Design review: an antibody Fv against a mycobacterial fatty-acid-CoA ligase

The target is a fatty-acid-CoA ligase from Mycobacterium, and the sequence used may be only one domain of it.

Target sequence: MLARMDGVADAAVIGVPDQRLGEVGRAFVVARPGTGLDEASVIAYTREHLANFKTPRSVRFVDVLPRNAAGKVSKPQLRELG

Starting antibody, VH and VL, each numbered sequentially along its chain: VH: QVQLQQSGAELVKPGASVKLSCKASGYTGTDPKMYWVKQRPGQGLEWIGEIDIKKDKTNFNEKFKSKATLTVDKSSSTAYMQLSSLTSEDSAVYYCTRGRNFAYWGQGTLVTVSA VL: DIQMTQSPASLSVSVGETVTITCRASENILGAVAWYQQKQGKSPQLLVYAASRLNDGVPSRFSGSGSGTQYSLKINSLQSEDFGSYYCQHKSSKSVTFGGGTKLEIK

Here is the predicted structure of the unmutated complex.
């Protein structure tokens, strides 16, 4: 989904606490080096291509997505980043 | 094409200060940070610090906190590093680098501190 | 601050050999490692990011691996243009740390 966006090397969306809504989506993105990705372009991409999917309210650019021994994204470690 | 063009070599006396520049052109990325790296002759790379151009906020390696001052001129897309109270230990090539995972590097500026 | 201990410091090898350079972090860095190549007289250039992802334009004979505190850069079938210095790097919100470097020389 987000991983198909130009300039995205890897991505994950997790729920994070929000005082007003209880929980909102936050995208964590590993950008390909030298690309012009920003939060607005990522959110615009998700609204354009994933209209029926939860759109993240925020984006964090990270150097890596932490993965567990099974190769899956480690959501606890990712929350520590954000 | 992205270019980071650094100022020319400097020959300076101990105790003086020097101000190095790094002009970015063609950079369309949104990572707001410019990083500075030191390399003494025959030695490795050492991070000096960084400046967030949009927030005008700096972060330094503790080793360089009293040695280096980082500033920007947004209108010219130019970052500056001032090195103060120079000693022979400051003789090095200084690089600027920008982009996520340090995708773009300047050509380096040689500073030679000589009596 | 996190420390990056890189080995070996230098290596004398011939064209066509396979080389492995290692980097040990003082604590788990979750794969947040980049590798840079610096040819003599030139600026460093990014080879690998996120431990194992190859930067665009980097030959496939380069590969990165590792997890936790231990990471490696491997160069298969070394070419004459591969001689130079190599550095691992970790970046956090507070600091950037390079390994001490590995100088790769012609045997």
């Amino acid at each position: 989904m987000l991983a198909r966006m130009d300039g995205v090397a890897d991505a994950a969306v997790i729920g994070v606490p929000d005082q007003r809504l209880g929980e909102v989506g936050r995208a964590f993105v590993v950008a390909r080096p030298g690309t012009g990705l920003d939060e607005a372009s990522v959110i615009a991409y998700t609204r354009e291509h994933l209209a029926n999917f939860k759109t993240p309210r925020s984006v964090r650019f990270v150097d890596v997505l932490p993965r567990n021994a099974a190769g899956k994204v480690s959501k606890p470690q990712l929350r520590e980043l954000g | 094409q992205v270019q980071l063009q650094q100022s020319g070599a400097e020959l300076v006396k101990p105790g003086a200060s020097v101000k190095l520049s790094c002009k970015a052109s063609g950079y369309t990325g949104t990572d707001p940070k410019m990083y500075w790296v030191k390399q003494r002759p025959g030695q490795g790379l050492e991070w000096i610090g960084e400046i967030d151009i949009k927030k005008d906020k700096t972060n330094f390696n503790e080793k360089f906190k009293s040695k280096a001052t980082l500033t920007v001129d947004k209108s010219s897309s130019t970052a500056y590093m001032q090195l103060s109270s120079l000693t022979s230990e400051d003789s090095a090539v200084y690089y600027c680098t920008r982009g996520r995972n340090f995708a773009y590097w300047g050509q380096g500026t040689l500073v030679t501190v000589s009596a | 601050d996190i420390q990056m201990t890189q080995s070996p410091a230098s290596l004398s090898v011939s064209v066509g050999e396979t080389v492995t350079i290692t980097c040990r972090a003082s604590e788990n860095i979750l794969g947040a490692v980049a590798w840079y190549q610096q040819k003599q007289g030139k600026s460093p250039q990014l080879l690998v990011y996120a431990a194992s992802r190859l930067n665009d334009g980097v030959p496939s004979r380069f590969s990165g691996s590792g997890s936790g505190t231990q990471y490696s850069l491997k160069i298969n079938s070394l070419q004459s243009e591969d001689f130079g210095s190599y550095y691992c790097q970790h970046k956090s919100s507070k600091s950037v740390t390079f390994g001490g470097g590995t100088k790769l020389e012609i045997k």

The structures and binding outcomes described here are all computed from predicted interfaces; none has been measured.

The first mutant is built on the starting design, the incumbent at this point. Here VH Tyr104→Ala with VL Tyr49→Asn and VL Ala50→Ser is predicted to lower binding by a large margin, so the incumbent stays. In the incumbent, VH Tyr104 hydrogen-bonds through its side chain to the backbone of target Gly34, VL Tyr49 packs against Ala9, Val30 and Pro33, and VL Ala50 sits against Val64. The mutant has no reliable predicted pose, so its new contacts can't be read. Losing two aromatic side chains at once is a likely reason, though the three changes can't be separated.

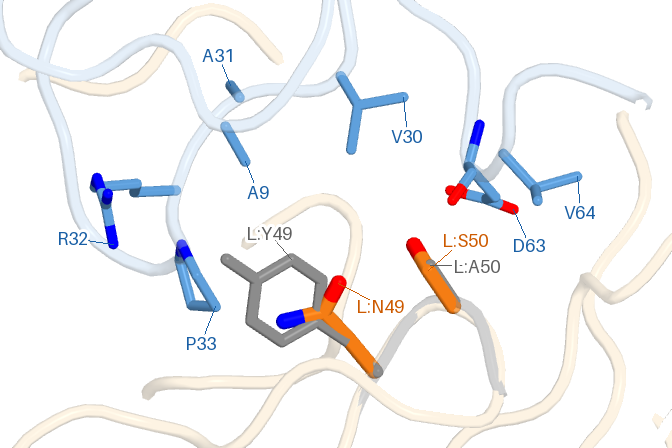
VL Tyr49→Asn and Ala50→Ser, laid onto the earlier pose near target Val30, Pro33 and Val64, with old side chains gray, new ones orange and target residues blue. These views use one predicted model apiece and draw its polar contacts as dashes; the text follows the consensus of the predictions, so the two can differ.

Versus the incumbent, the VL Ala32→Asp mutant is probably an equally good binder, and the incumbent is kept. Ala32, in CDR-L1, makes only slight contact with target Asp63 and Val64; Asp32 packs against Val64. VH Arg100 also gains Val62, while VH Ala103 loses Pro33. The added acid lies near target Asp63, and that like charge may offset the extra contact.

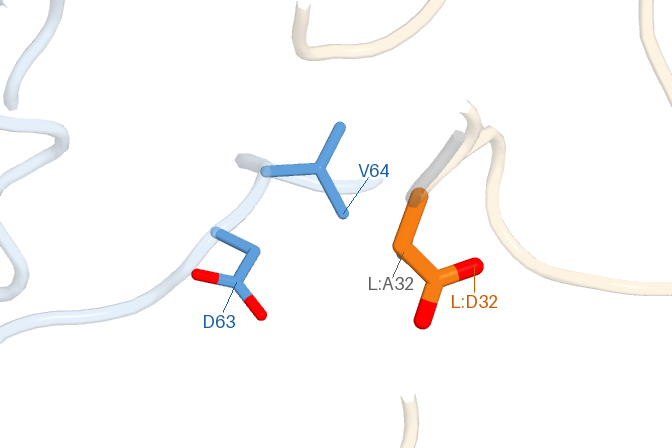
VL Ala32→Asp beside target Asp63 and Val64.

Judged against the incumbent, the mutant with VH Thr28→Ile and VL Tyr49→Ile, Asp56→Asn and Lys91→Ile has a far looser predicted hold on the target, and is dropped. In the incumbent, VL Asp56 forms a salt bridge with target Arg32 and VL Lys91 another with Asp63, while VH Thr28 only grazes Gly36. The model finds no dependable pose for the mutant. Removing both charged partners, along with the Tyr49 ring, plausibly hurts, but the blame can't be divided.

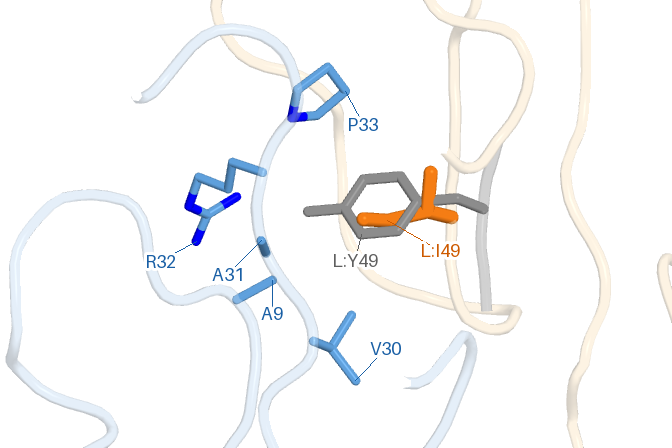
VL Tyr49→Ile near target Ala9, Val30 and Pro33.

Here VL Tyr49→Trp, alone, is predicted to lower binding, and the incumbent stays. Trp49 keeps Ala9, Val30 and Pro33 and adds target Ala31 and Arg32. Its neighbours pay for this: VL Ala50 loses Val64, Arg53 loses its packing on Asp10, and Asn55 loses Pro33. The larger side chain probably displaces more than it gains.

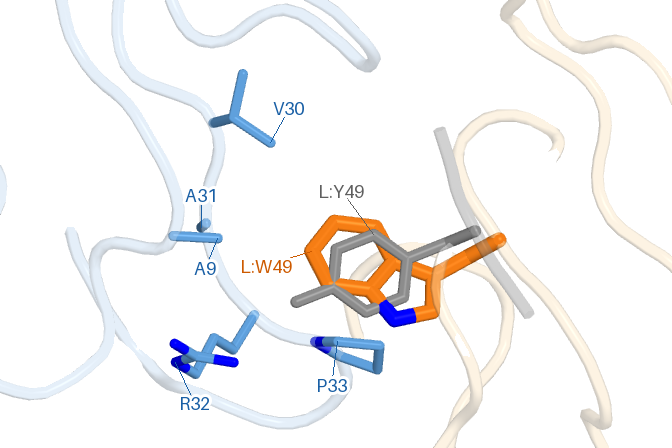
VL Tyr49→Trp near target Ala9, Val30, Arg32 and Pro33.

Versus the incumbent, the VH Arg100→Leu mutant is probably an equally good binder, and it isn't carried forward. Arg100, in CDR-H3, hydrogen-bonds through its side chain to the backbone of target Leu37 and packs on Phe61. Leu100 gives up that bond but packs on Phe61 and Val62. VH Asn101 gains hydrogen bonds with Asp63, while Ala103 loses Pro33 and Tyr104 loses its packing on Gly34. Gains and losses seem to balance, which suggests that a greasy side chain can stand in for arginine here.

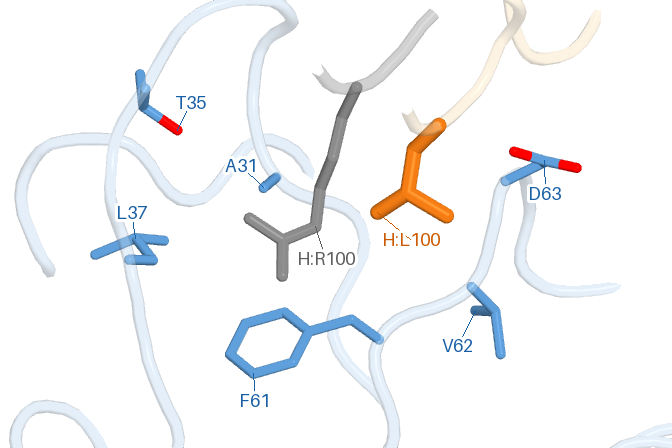
VH Arg100→Leu beside target Leu37, Phe61, Val62 and Asp63.

Judged against the incumbent, the VL Tyr49→His mutant's predicted hold on the target is looser, so the incumbent remains. His49 keeps its packing on Pro33 but loses Ala9 and Val30. Histidine's ring is smaller and probably can't cover the same patch.

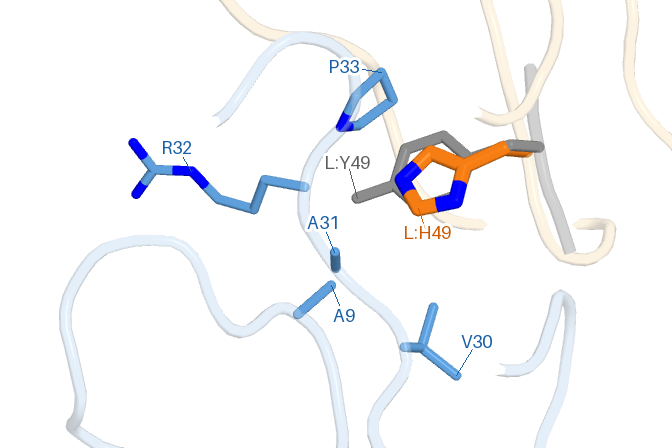
VL Tyr49→His near target Ala9, Val30 and Pro33.

Here VH Thr30→Trp with VL Leu30→Gln and VL Tyr49→Trp is predicted to keep binding steady, and the incumbent is retained. VH Thr30 uses its side chain to bond the backbone of Leu37 and packs on Leu37 and Asp38; Trp30 bonds Leu37 backbone to backbone and packs on Phe61 instead. VL Leu30 packs on target Pro66 and Gln77, which Gln30 hardly reaches. VL Trp49 again spreads over Ala31 and Arg32, while VL Ala50 loses Val64. The contacts don't show which change offsets which.

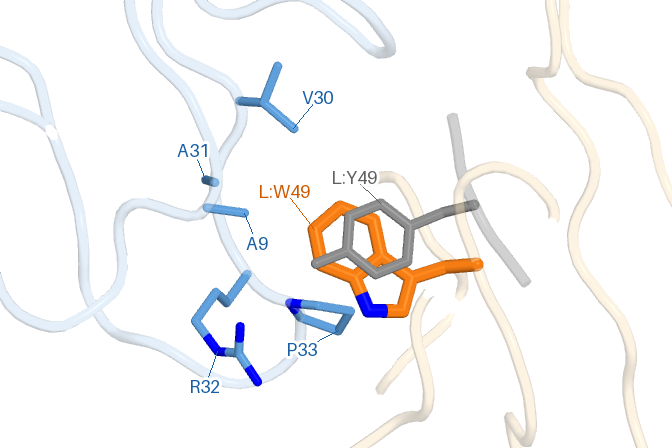
VL Tyr49→Trp, in the mutant that also changes VH Thr30 and VL Leu30, near target Val30, Arg32 and Pro33.

Versus the incumbent, the mutant with VH Gly29→Leu, VH Thr30→Ile, VL Leu30→Val and VL Arg53→Gly is probably the weaker binder, and it is set aside. VH Leu29 gains Gly34, and Ile30 packs on Gly36, Leu37 and Phe61 but loses threonine's side-chain hydrogen bond. VL Val30 keeps Pro66 and loses Gln77. VL Arg53, in CDR-L2, had packed on Ala9 and Asp10 and formed a salt bridge with Asp10; Gly53 has no side chain to replace any of that. This is a likely cost, though four changes came together.

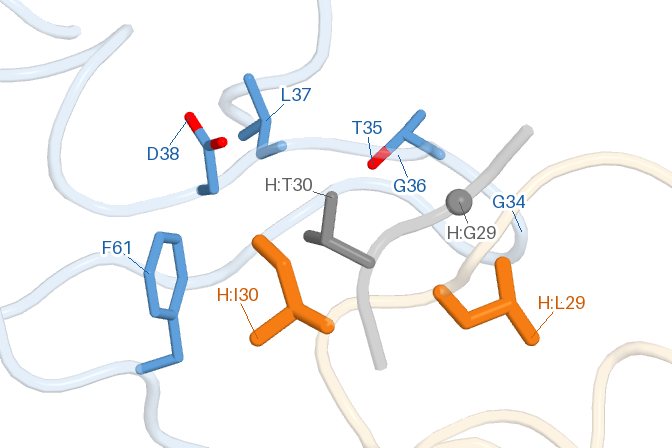
VH Gly29→Leu and Thr30→Ile near target Gly34, Gly36, Leu37 and Phe61.

Judged against the incumbent, the VL Tyr49→Leu mutant's predicted hold on the target is far looser, and the incumbent stays. Tyr49 had packed on Ala9, Val30 and Pro33, and with Leu49 no trustworthy pose emerges. As this is a single change, the loss belongs to it. Leucine is greasy but lacks both the aromatic ring and the polar hydroxyl, which probably matter here.

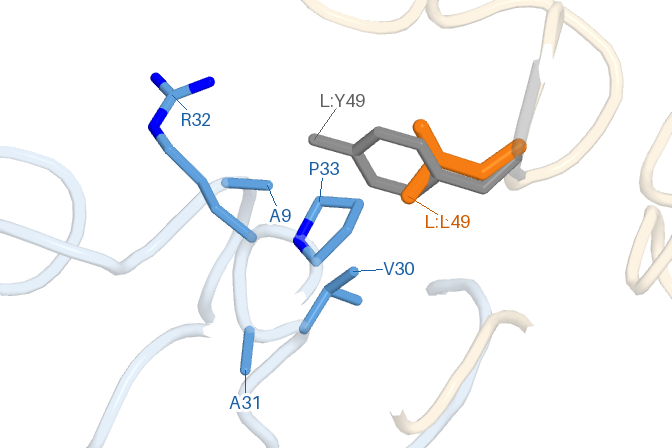
VL Tyr49→Leu near target Ala9, Val30 and Pro33.

Here VH Asn101→Gly and Ala103→Lys with VL Leu30→Phe and Ala32→Asn is predicted to raise binding, and this mutant becomes the incumbent. VH Lys103 keeps Pro33 and adds Gly34. VL Phe30 still packs on Pro66 and Gln77, now with an aromatic ring, and Asn32 packs on Val64 without adding a charge near Asp63. VH Gly101 gives up only slight contacts. There are losses too: VH Tyr104 no longer bonds Gly34, and VL Tyr49 loses Val30. The broader side chains may account for the gain, but no single change can claim it.

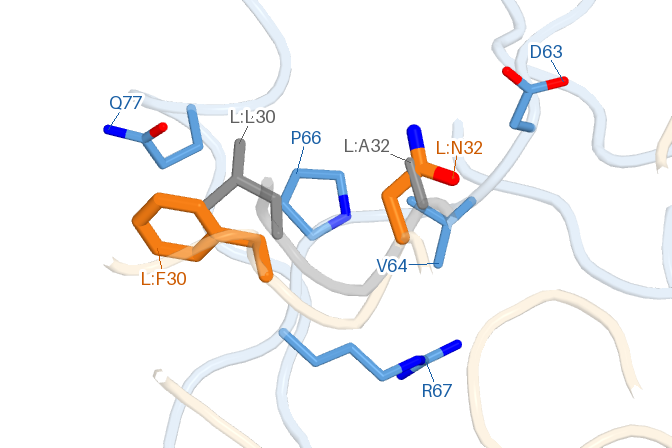
VL Leu30→Phe and Ala32→Asn near target Val64, Pro66 and Gln77.

Versus the new incumbent, the mutant with VH Thr28→Asp, VH Tyr104→Trp and VL Lys91→Leu is probably a far weaker binder, and it goes no further. VH Tyr104 still packs on Gly34, and VL Lys91 holds its salt bridge with target Asp63. The mutant's pose is too uncertain to read. Leucine can't pair with Asp63, a plausible part of the loss, but the other two changes may share it.

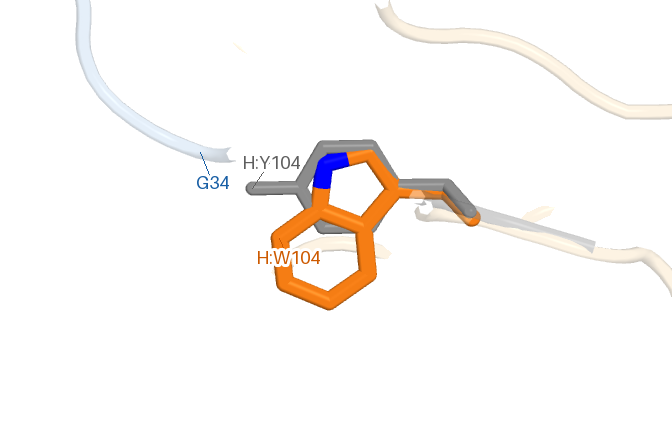
VH Tyr104→Trp, laid onto the earlier pose, beside target Gly34.

Judged against the incumbent, the mutant with VH Thr30→Tyr and Lys103→Trp and VL Ala50→Val and Arg53→Leu has a far looser predicted hold on the target, and the incumbent stands. There, VH Thr30 packs on Leu37 and Phe61, VH Lys103 on Pro33 and Gly34, and VL Ala50 on Val64, while VL Arg53 pairs with Asp10. No believable pose replaces these contacts. All four new side chains are greasier or bulkier, and crowding is one possible cause.

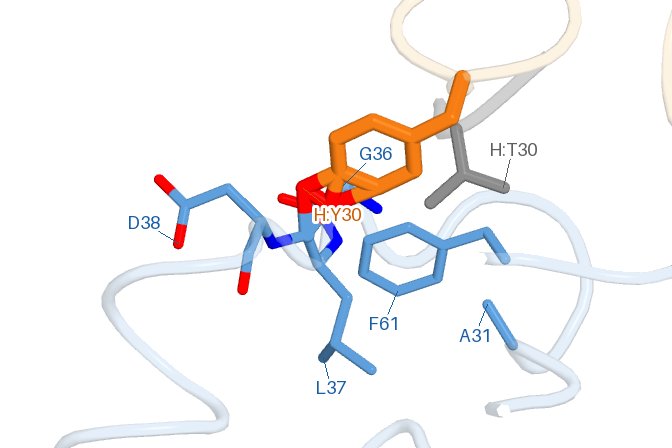
VH Thr30→Tyr near target Leu37, Asp38 and Phe61.

Here VH Lys103→Met with VL Phe30→Met, Tyr49→Leu and Asn55→Phe is predicted to lower binding by a large margin, so nothing is carried forward. VL Phe30 had covered Pro66 and Gln77, Tyr49 had packed on Ala9 and Pro33, and Asn55 only brushed Pro33. The mutant's pose is unresolved. Tyr49→Leu did similar damage alone, so it probably contributes; the other changes can't be judged.

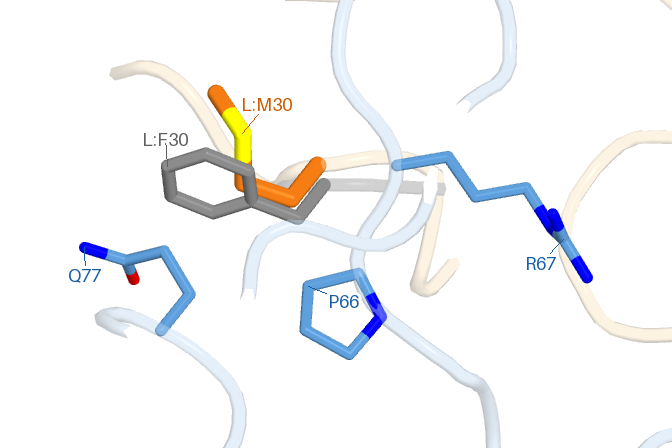
VL Phe30→Met, laid onto the earlier pose, near target Pro66, Arg67 and Gln77.

Versus the incumbent, the mutant with VH Thr30→Pro and VL Asn32→Glu and Ala50→Val is probably a far weaker binder, and the incumbent remains. VH Thr30 had packed on Leu37 and Phe61, and VL Asn32 and Ala50 both on Val64. No secure pose is predicted. Glu32 puts a negative charge near target Asp63, which may repel, but proline in CDR-H1 could equally be at fault.

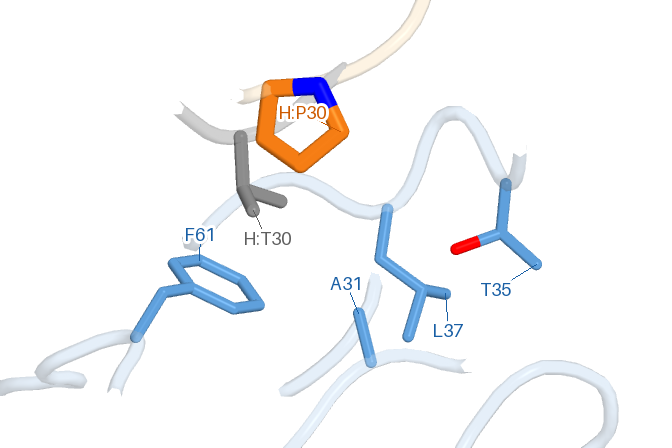
VH Thr30→Pro near target Thr35, Leu37 and Phe61.

Judged against the incumbent, the VH Gly29→Glu mutant's predicted hold on the target is firmer, and it takes over as incumbent. Gly29 scarcely touches Thr35; Glu29 packs on Gly34 and Thr35. VH Thr30 regains its side-chain bond to the backbone of Leu37 and packs on Asp38, though it loses Phe61. VH Arg100 loses its salt bridge with Asp63 and its bond to the backbone of Phe61. This change was made alone, so the gain is its own, probably because a side chain now fills space that glycine left empty.

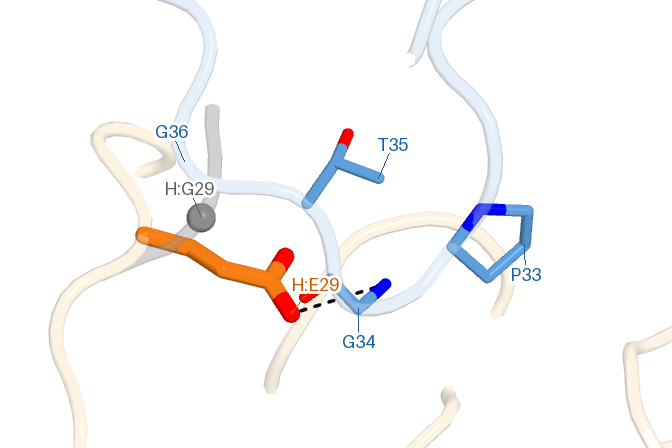
VH Gly29→Glu near target Gly34 and Thr35.

Here VH Tyr104→His with VL Arg53→Ala and Lys91→Asn is predicted to lower binding by a large margin, and the incumbent is kept. VH Tyr104 now only skims Gly34, whereas VL Arg53 and Lys91 hold salt bridges with Asp10 and Asp63. The mutant yields no firm pose. Losing two positive charges opposite two acids is a reasonable explanation, though not an isolated one.

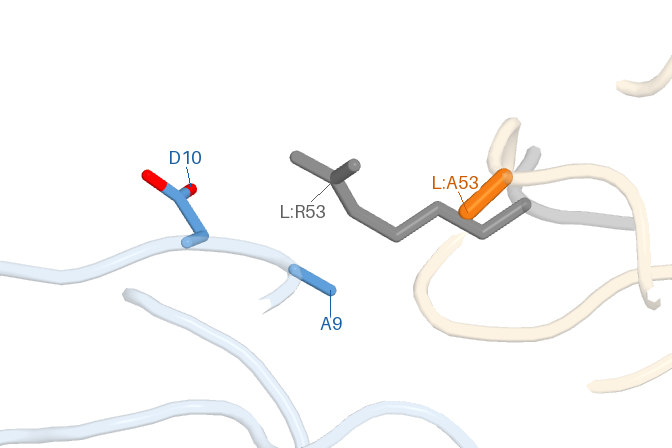
VL Arg53→Ala near target Ala9 and Asp10.

Versus the incumbent, the VL Ser52→Lys, Arg53→Phe and Ser92→Thr mutant is probably the stronger binder, and it becomes the incumbent. Phe53 gives up arginine's salt bridge with Asp10 and its hydrogen bond to the backbone of Ala9, yet still packs on both residues. Lys52 and Thr92 have no steady contact with the target, like the serines they replace. The aromatic ring may make up for the lost charge, but the contacts don't show where the gain comes from.

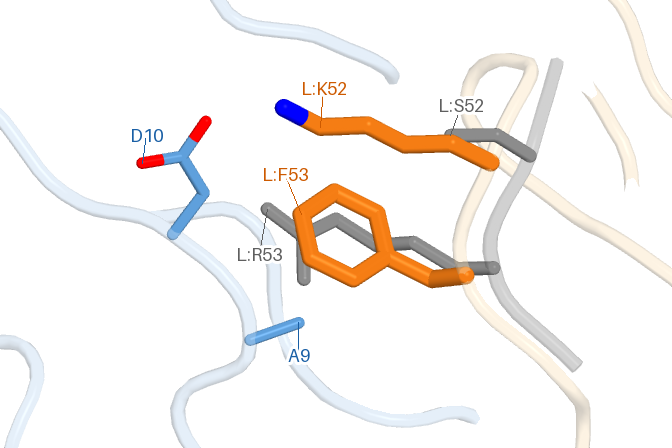
VL Ser52→Lys and Arg53→Phe near target Ala9 and Asp10.

Judged against the incumbent, the mutant with VH Lys103→Asp and VL Phe30→Leu and Tyr49→His has a far looser predicted hold on the target, and is rejected. VH Lys103 packs on Pro33 and Gly34, VL Phe30 on Pro66 and Gln77, and VL Tyr49 on Ala9, Val30 and Pro33. The mutant has no settled pose. His49 was also weaker alone, so it probably contributes, but the larger loss here can't be assigned.

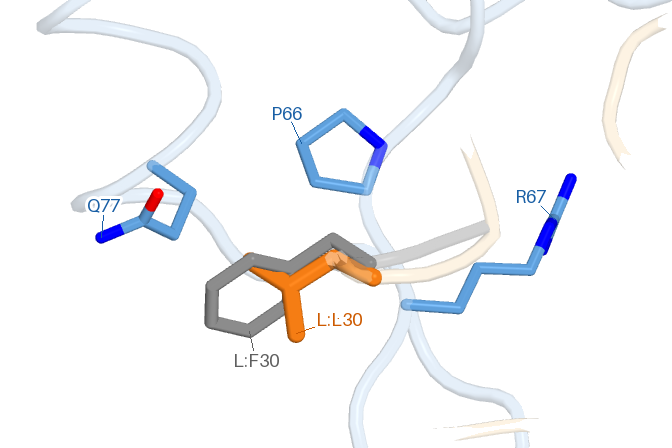
VL Phe30→Leu, laid onto the earlier pose, near target Pro66, Arg67 and Gln77.

The best design overall is therefore the mutant that brought in VL Lys52, Phe53 and Thr92, on top of VH Glu29, Gly101 and Lys103 and VL Phe30 and Asn32. It is predicted to bind far better than the starting design: VH: QVQLQQSGAELVKPGASVKLSCKASGYTETDPKMYWVKQRPGQGLEWIGEIDIKKDKTNFNEKFKSKATLTVDKSSSTAYMQLSSLTSEDSAVYYCTRGRGFKYWGQGTLVTVSA VL: DIQMTQSPASLSVSVGETVTITCRASENIFGNVAWYQQKQGKSPQLLVYAAKFLNDGVPSRFSGSGSGTQYSLKINSLQSEDFGSYYCQHKTSKSVTFGGGTKLEIK

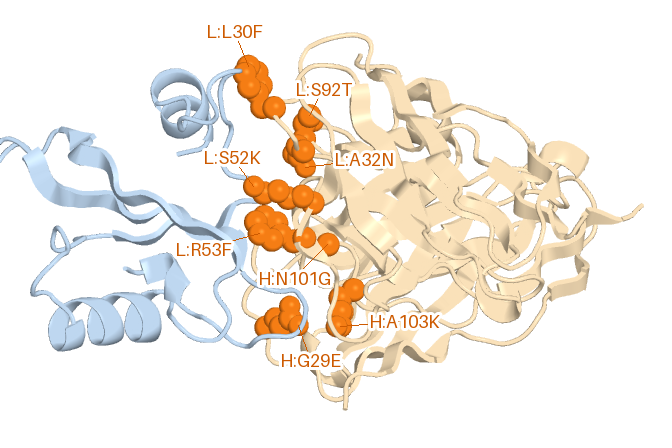
The whole complex, with the target pale blue, the antibody pale orange and the side chains that differ from the start shown as orange spheres.

The predictions favor a binder that covers the target's Pro33–Gly34 loop, the Ala9–Asp10 edge and the Val64–Pro66 stretch together. The clearest position is VL 49: keep tyrosine, since tryptophan, histidine and leucine each do worse alone. VH 29 favors glutamate over glycine, also shown by a single change. Other lessons are less certain. VL 30 seems to suit phenylalanine against Pro66 and Gln77, and VL 53 accepts phenylalanine in place of arginine, while glycine, alanine and leucine appear only in losing combinations. VH 103 appears to suit lysine. Keep VL Lys91 facing Asp63, as every mutant that removes its charge fares far worse, though always alongside other changes. VH Thr30, VH Tyr104 and VL Ala50 are also best left alone, because no replacement at any of them has yet helped. VH 100 is more forgiving, with leucine about as good as arginine. At VL 32, prefer neutral asparagine to an acid: aspartate brings no gain, and glutamate appears only in a mutant that fares far worse. Above all, avoid aliphatic side chains at VL 49, and avoid giving up several established contacts at once.